Interviewer: The target is a SUF system NifU family Fe-S cluster assembly protein from a Verrucomicrobiota bacterium.

Target sequence: MMDIDELYQSIILDHSKRPRNFGELPPPATKGEGYNPACGDEVTVFVKEAPDHTVEQIRFTGQACAICMASTSLMTTQVKGKTVADALKLKESFVQFLTTEAEPPKGLGNLLALSGVKKFPQRLKCATLGWHAFSEALKNARD

Starting binder: MSEEFEEFMRLFIYLSDRRMRLRREGLSPEERKKLEREIKELIRELMRFLERFGLYRFFYYFQ

The predicted pose of the binder on its target:
Amino acid sequence: MMDIDELYQSIILDHSKRPRNFGELPPPATKGEGYNPACGDEVTVFVKEAPDHTVEQIRFTGQACAICMASTSLMTTQVKGKTVADALKLKESFVQFLTTEAEPPKGLGNLLALSGVKKFPQRLKCATLGWHAFSEALKNARD
Amino acid sequence: MSEEFEEFMRLFIYLSDRRMRLRREGLSPEERKKLEREIKELIRELMRFLERFGLYRFFYYFQ
Repeated sequence: MMDIDELYQSIILDHSKRPRNFGELPPPATKGEGYNPACGDEVTVFVKEAPDHTVEQIRFTGQACAICMASTSLMTTQVKGKTVADALKLKESFVQFLTTEAEPPKGLGNLLALSGVKKFPQRLKCATLGWHAFSEALKNARD
Repeated sequence: MSEEFEEFMRLFIYLSDRRMRLRREGLSPEERKKLEREIKELIRELMRFLERFGLYRFFYYFQ
């Protein structure tokens, strides 16, 4: 049986090496960009909403550190099929999880693999950059 | 978070940082060789870490 730390290590390695949903989406998908000058991370997230405001399709591109790659890959797997409202709540829960000492909120799923980032505060921006690009893509869809 | 997971995260971050530095312009051949050697050493450390905890199926990350 794999203990939880071993599972988290495996998830991080897997999502950094084999990112899910990597690539672009053509219009009518919108995009949002994230850039972290401290480490040089650069990501673009592409989102297509269904008429019922669910995340119908999501993909991303970029050149980024392994934390950013893994976090963005995990994000795409977690938000696909959710309503935009629920996806943004998940973003809030994830950021709160990384930035506080509180118990992890329910519903984070495999995002809990990034718990180690709590010990490396300078990497918090790496872990959240894809989520901010996702939010920007959603804002751009409404503009 | 266990001490082992924290050590994994540190090594993983260090490896990632070196790989990002190799992508930057302005590296001398000496700097590039030094980074490549450091990357090989960090990969070996991570592989021994994964071996110690039985995570052999993720060795592909380093191949």

Designer: Every structure, and every verdict on whether binding rises, falls or holds, is computed rather than measured.

Interviewer: The first round swaps the binder's M to V at position 1, F to M at 5 and Y to W at 60. M1 touches target G116 and K119, F5 a patch including Y8, Q9 and I12, and Y60 touches R18. Does the target get a stronger partner?

Designer: Yes, a stronger predicted partner, which becomes the reference, the design that further swaps build on. V1 adds target K118, W60 adds K17, and M5 keeps only Y8 and Q9. The helix may settle better, but no single swap can take credit.

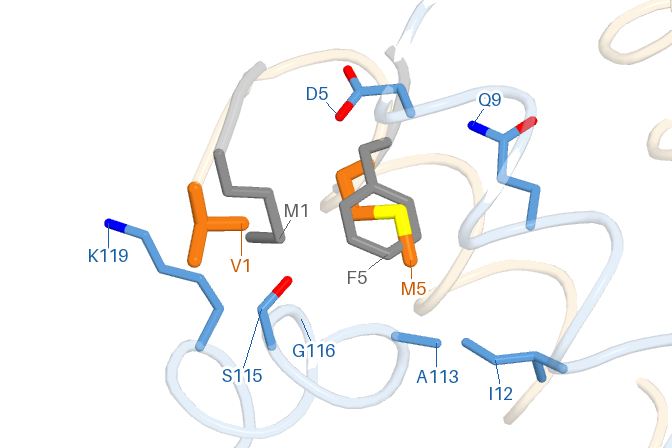
F to M at position 5 and M to V at 1 near target Q9, G116 and K119, with old side chains gray, new ones orange and target residues blue. Throughout, dashed lines are the polar contacts of just the one model drawn; the text follows the consensus of the predictions, so the two can differ.

Interviewer: Next come I to F at position 13, R to K at 24 and F to L at 58. I13 meets target I67, F120 and R123, F58 meets S10 and L13, and R24 has no steady partner. Would binding be worse or better?

Designer: Neither, by prediction, so the reference stays. F13 and L58 keep the same partners and K24 remains free, suggesting these hydrophobic sites tolerate some change in size.

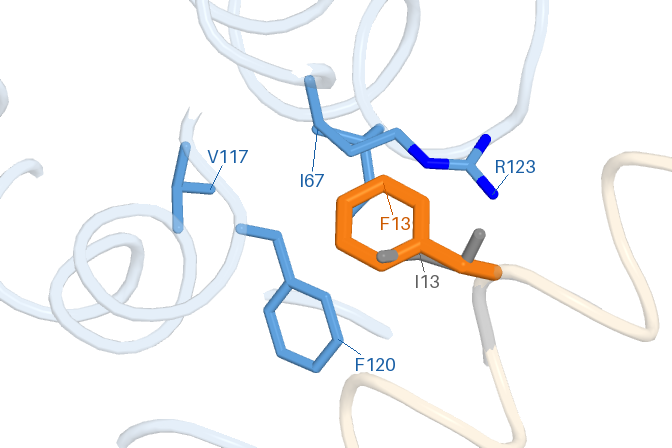
I to F at position 13, beside target I67, F120 and R123.

Interviewer: Take F to Y at position 12, D to T at 17 and Y to F at 61. F12 covers a target patch including I12, L13 and I67, D17 forms a salt bridge with R123, and Y61 touches L13 and K17. What happens to affinity?

Designer: Predicted affinity falls sharply, and the reference stays. The binder sits differently: Y12 meets target I4, T17 grazes E101 and K118, and F61 loses steady contact. Losing the salt bridge or putting a hydroxyl on a nonpolar patch could be responsible.

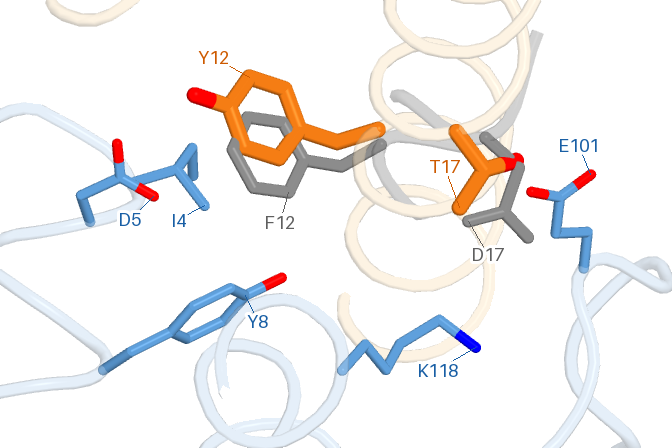
F to Y at position 12 and D to T at 17 near target I4, E101 and K118, with the old binder laid onto the new pose.

Interviewer: Consider F to I at position 8, L to M at 50 and F to L at 58. F8 rests on target Q9, I12 and L13, L50 grazes Q9 and L13, and F58 meets S10 and L13. Weaker or stronger?

Designer: Much weaker, the prediction says, with no reliable placement, so the swaps are dropped. L58 is tolerated in round two, which casts suspicion on the smaller side chain at 8 or on M50.

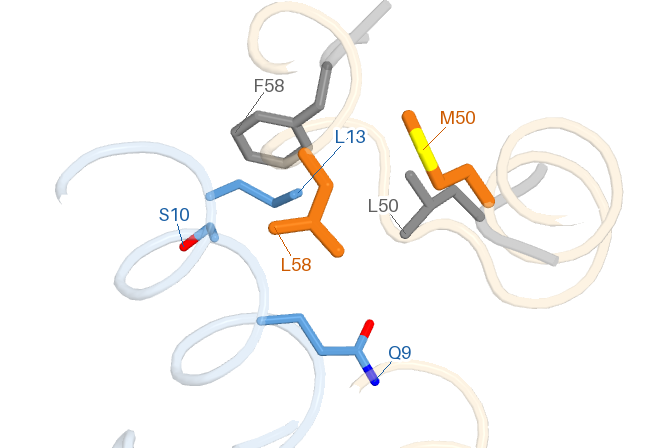
F to L at position 58 and L to M at 50, overlaid on the earlier pose near target Q9, S10 and L13.

Interviewer: Now I to S at position 13, S to T at 16 and F to W at 53. I13 contacts target I67, F120 and R123, S16 hydrogen-bonds to the A66 backbone, and F53 brushes E6. True or false: binding strengthens.

Designer: False; predicted binding is far weaker, and the reference stands. The pose is uncertain, but serine may leave a hydrophobic gap, and threonine's methyl may crowd the target backbone.

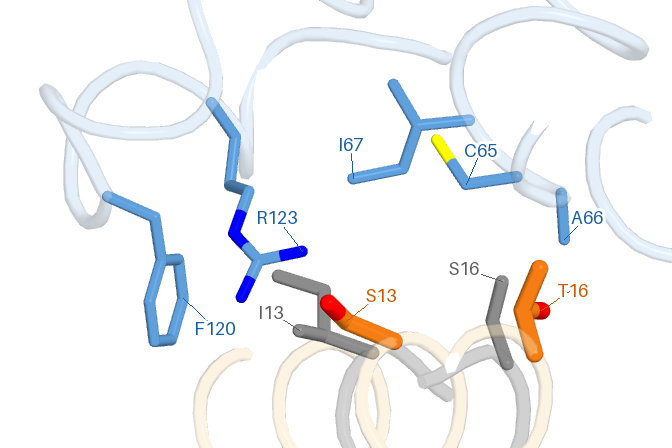
I to S at position 13 and S to T at 16, overlaid on the earlier pose near target A66, I67 and F120.

Interviewer: What about E to Q at position 6, F to H at 8 and F to M at 53? Binder E6 lies against target K119 and F120, F8 against Q9, I12 and L13, and F53 brushes target E6. Is this a stronger partner?

Designer: No, a far weaker one is predicted, and it is set aside. Without a dependable pose, I can only suggest that histidine is too polar to replace F8.

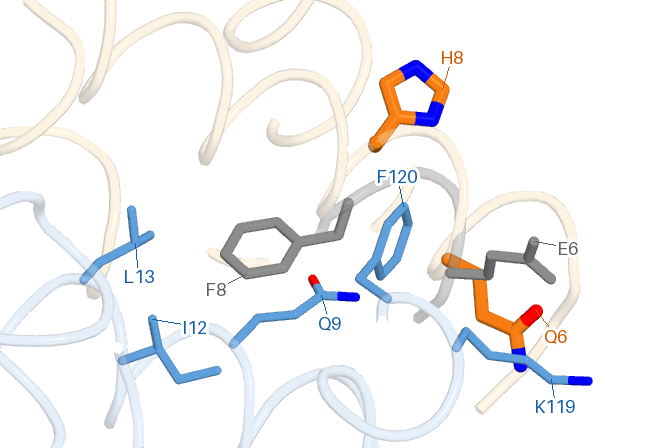
F to H at position 8 and E to Q at 6, overlaid on the earlier pose near target L13, K119 and F120.

Interviewer: Suppose we swap E to Q at position 4, I to F at 13 and F to L at 58. E4 sits near the like-charged target D5, I13 meets I67, F120 and R123, and F58 meets S10 and L13. Worse or better?

Designer: Better, as modelled, and this becomes the reference. Q4 lightly touches target D3, D5 and Q9, while F13 and L58 keep their partners. Those two also appear in the neutral second round, so relief of charge repulsion is the likely gain, unless K24 masks a benefit there.

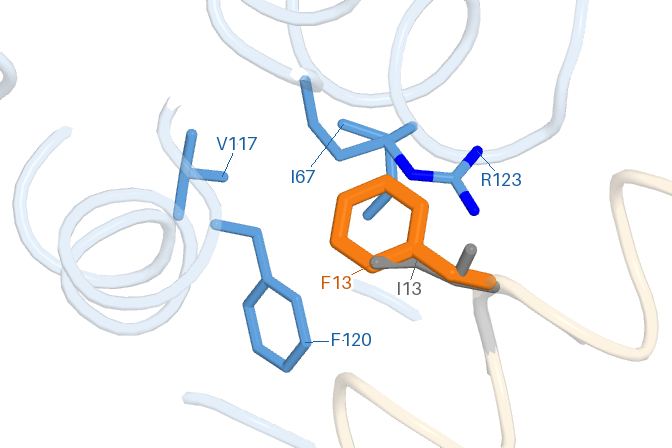
I to F at position 13, among target I67, V117, F120 and R123.

Interviewer: Next are Q to N at position 4, R to Q at 24 and F to V at 49. The old contacts are faint: Q4 with target D3, D5 and Q9, R24 with A38 and C39, and F49 with Q9. How does affinity respond?

Designer: Computed affinity falls steeply, so the reference stays. N4 still grazes target D5 and Q9, while Q24 and V49 have no lasting partners. These small changes don't explain the loss.

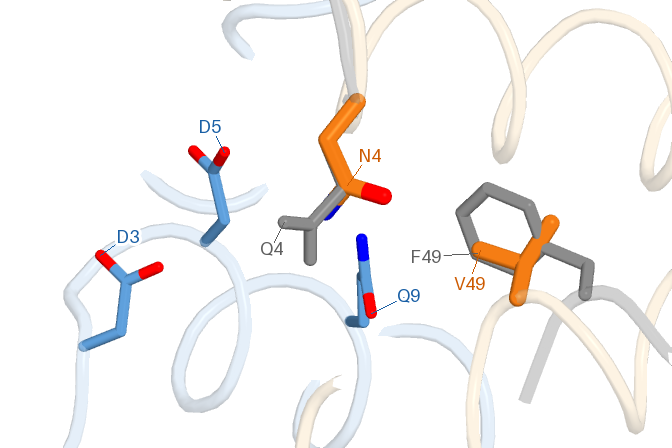
Q to N at position 4 and F to V at 49, near target D3, D5 and Q9.

Interviewer: Try F to W at position 8, S to F at 16 and R to Q at 24. F8 touches target Q9 and L13, S16 bonds to the A66 backbone, and R24 skims A38 and C39. Would this bind more weakly or more strongly?

Designer: Much more weakly, by prediction, with no trustworthy pose, and nothing is kept. Both new rings may be too bulky, and F16 cannot make serine's hydrogen bond.

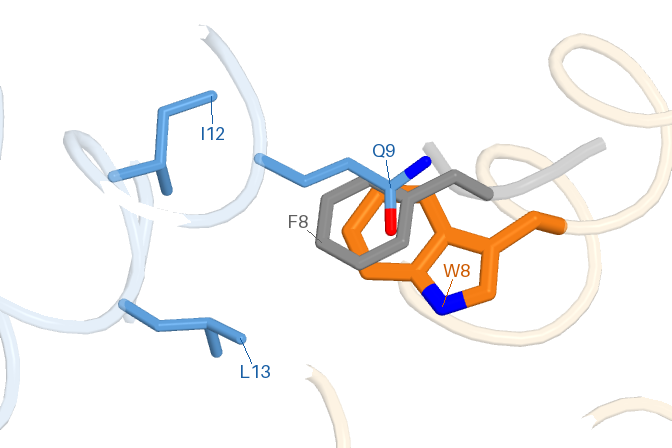
F to W at position 8, beside target Q9, I12 and L13.

Interviewer: Then F to P at position 12, F to Y at 13 and R to K at 57. F12 covers target I12, L13, A66 and I67, F13 meets I67, F120 and R123, and R57 touches M2. True or false: binding improves.

Designer: False; modelled binding weakens greatly, and the reference holds. No clear pose emerges. Proline lacks the backbone hydrogen a helix needs, so it plausibly disrupts the main binding helix.

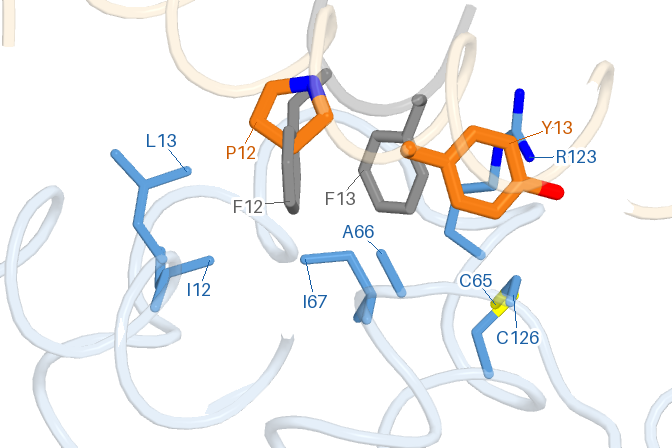
F to Y at position 13 and F to P at 12, overlaid on the earlier pose near target I12, I67 and R123.

Interviewer: Could you check R to T at position 23, F to V at 49 and W to Y at 60? R23 hydrogen-bonds to the target's A64 backbone, F49 grazes Q9, and W60 rests on R18. A stronger partner?

Designer: No, an equivalent one in the prediction, so the reference stays. T23 hydrogen-bonds to target Q63, V49 has no steady contact, and Y60 brushes K17. One hydrogen bond may replace another. V49 alone now seems less likely to explain round eight.

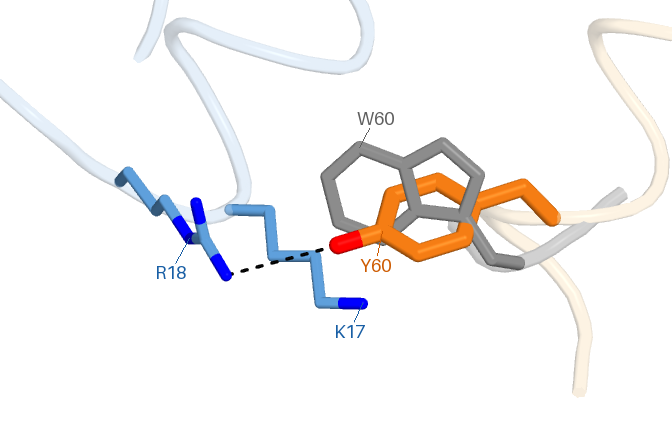
W to Y at position 60, beside target K17 and R18.

Interviewer: Imagine F to L at position 12, R to L at 23 and F to L at 62. F12 contacts target I12, L13, A66 and I67, R23 bonds to the A64 backbone, and F62 has no regular partner. Worse or better?

Designer: Better, according to the prediction, and all three enter the reference. L12 keeps only target A66, L23 lies against Q63, and L62 skims L13. Binder F8 gains target I12 and M9 gains V117, so the helix may seat more snugly, though the swaps' effects can't be separated.

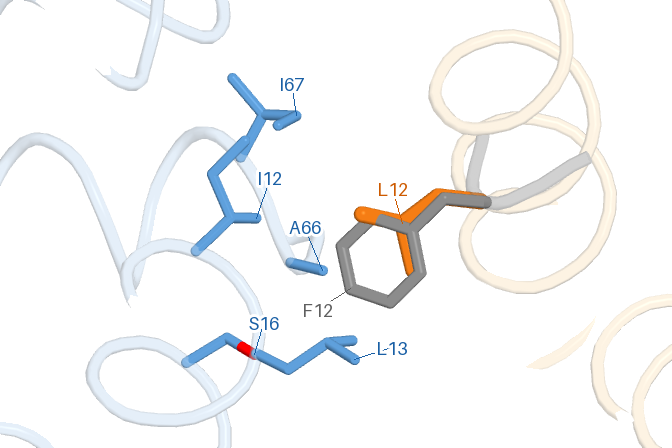
F to L at position 12, near target I12, L13, A66 and I67.

Interviewer: Now Q to I at position 4, F to R at 8 and F to K at 49. Q4 touches target D5, F8 covers Q9, I12 and L13, and F49 brushes Q9. What happens to affinity?

Designer: Predicted affinity drops heavily, no placement is convincing, and the reference remains. A charged arginine probably suits the target's nonpolar I12 and L13 poorly.

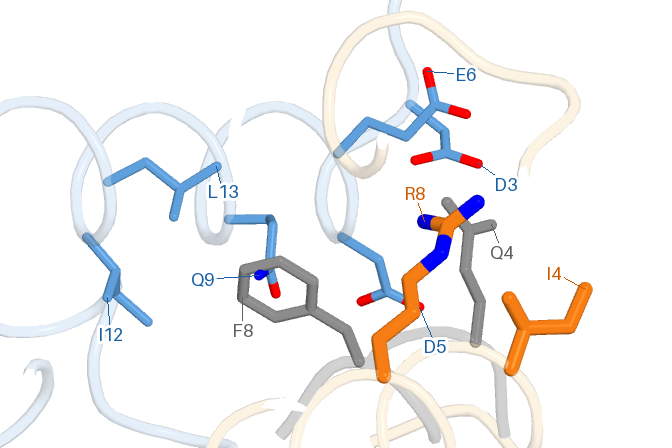
F to R at position 8 and Q to I at 4, near target D5, Q9, I12 and L13.

Interviewer: Take R to V at position 10, S to F at 16 and M to R at 20. R10 leans on target F120, S16 meets C65 and the A66 backbone, and M20 touches G40, Q63, A64 and C65. Weaker or stronger?

Designer: Far weaker is the expectation, so the swaps are discarded. The new contacts are uncertain, but added bulk and charge may not fit against the target's loops.

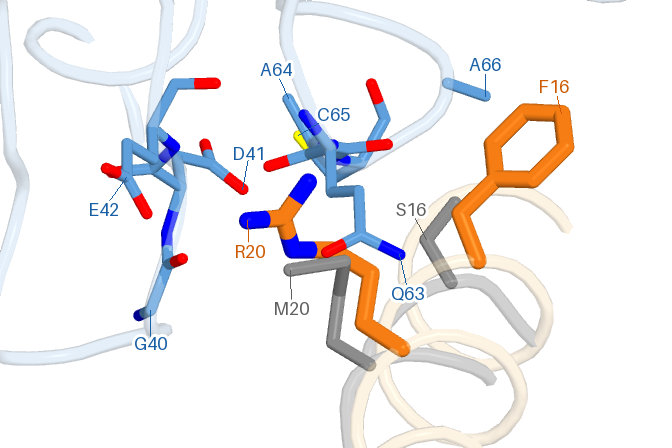
M to R at position 20 and S to F at 16, overlaid on the earlier pose near target G40, C65 and A66.

Interviewer: Consider F to M at position 13, R to H at 57 and Q to N at 63. F13 meets target I67, F120, R123 and C126, R57 pairs with target E6, and binder Q63 has a backbone hydrogen bond to target K17. True or false: binding strengthens.

Designer: False; predicted binding is essentially unchanged, and the reference stays. M13 keeps all but target C126, H57 hydrogen-bonds to target E6, and N63 retains the backbone bond. Each replacement seems to do much the same job.

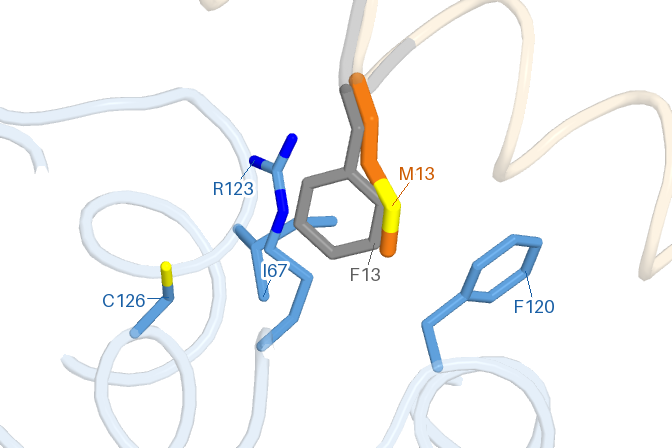
F to M at position 13, among target I67, F120, R123 and C126.

Interviewer: What of Q to Y at position 4, R to L at 10 and F to D at 13? Q4 touches target D5, R10 touches F120, and F13 meets I67, F120, R123 and C126. Does the target gain a stronger partner?

Designer: No, a much weaker one as computed, without a credible pose, so the reference stands. Burying aspartate in a largely hydrophobic site is probably costly, even near target R123.

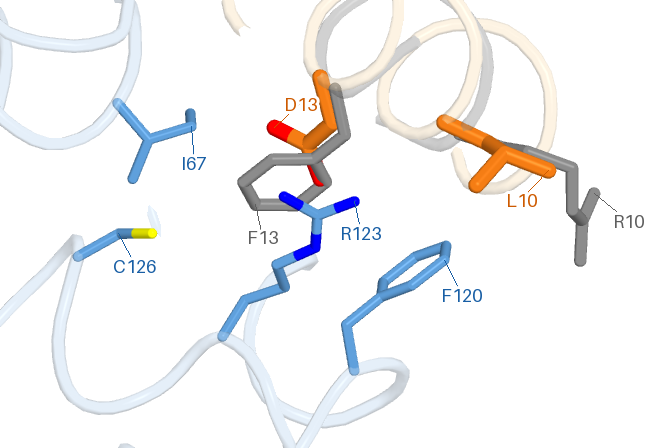
F to D at position 13 and R to L at 10, overlaid on the earlier pose near target I67, F120 and R123.

Interviewer: Suppose F to Y at position 8, S to D at 16 and R to I at 24. F8 covers target Q9, I12 and L13, S16 meets C65 and the A66 backbone, and R24 grazes A38, C39 and G40. Worse or better?

Designer: Far worse in the prediction, with no settled pose, and none is kept. The added hydroxyl at 8 or charge at 16 may be hard to bury.

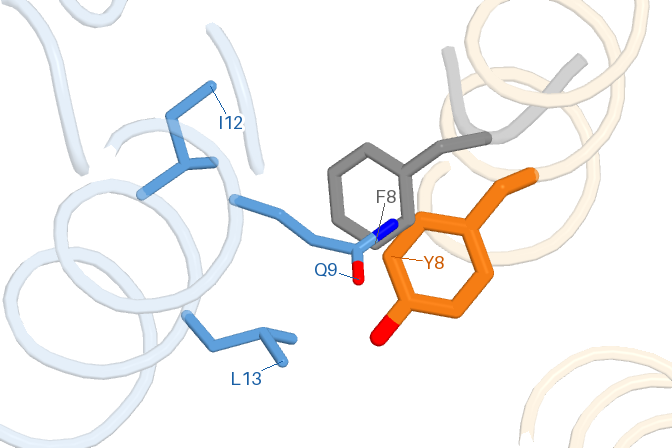
F to Y at position 8, beside target Q9, I12 and L13.

Interviewer: Which design is best overall?

Designer: The reference from round twelve, which also carries the swaps of rounds one and seven. It has a confidently modelled interface and is predicted to bind far better than the start.

Its sequence: VSEQMEEFMRLLFYLSDRRMRLLREGLSPEERKKLEREIKELIRELMRFLERFGLYRLFWYLQ

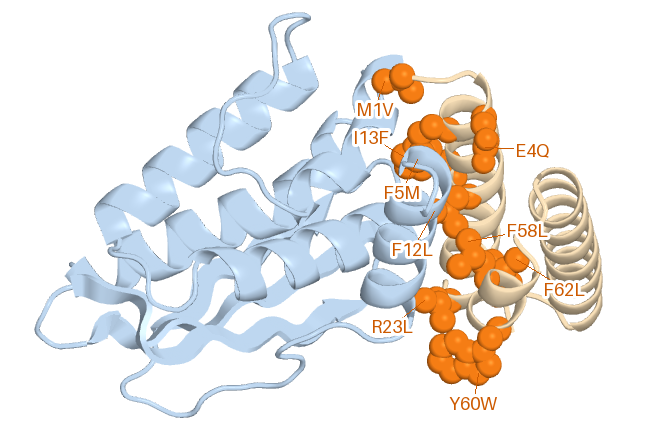
The whole final complex, with the target pale blue, the binder pale orange and side chains that differ from the start as orange spheres.

Interviewer: What does this target want from a binder?

Designer: The predictions favor a hydrophobic face on the binder's first helix: phenylalanine at 8 against target I12 and L13, with methionine at 9 and phenylalanine or methionine at 13 against target I67 and F120. Leucine suffices at 12. Further along, they favor a small serine at 16 bonding to the target's A66 backbone, aspartate at 17 pairing with target R123, and methionine at 20 against the target's loops. Neutral glutamine suits position 4, near target D5, while binder L58 and Y61 add cover for target L13.

They disfavor polar residues such as serine or aspartate at 13, proline in that helix, larger residues at 16 and every replacement tried at 8. Because the swaps come in groups, each of these preferences remains an inference.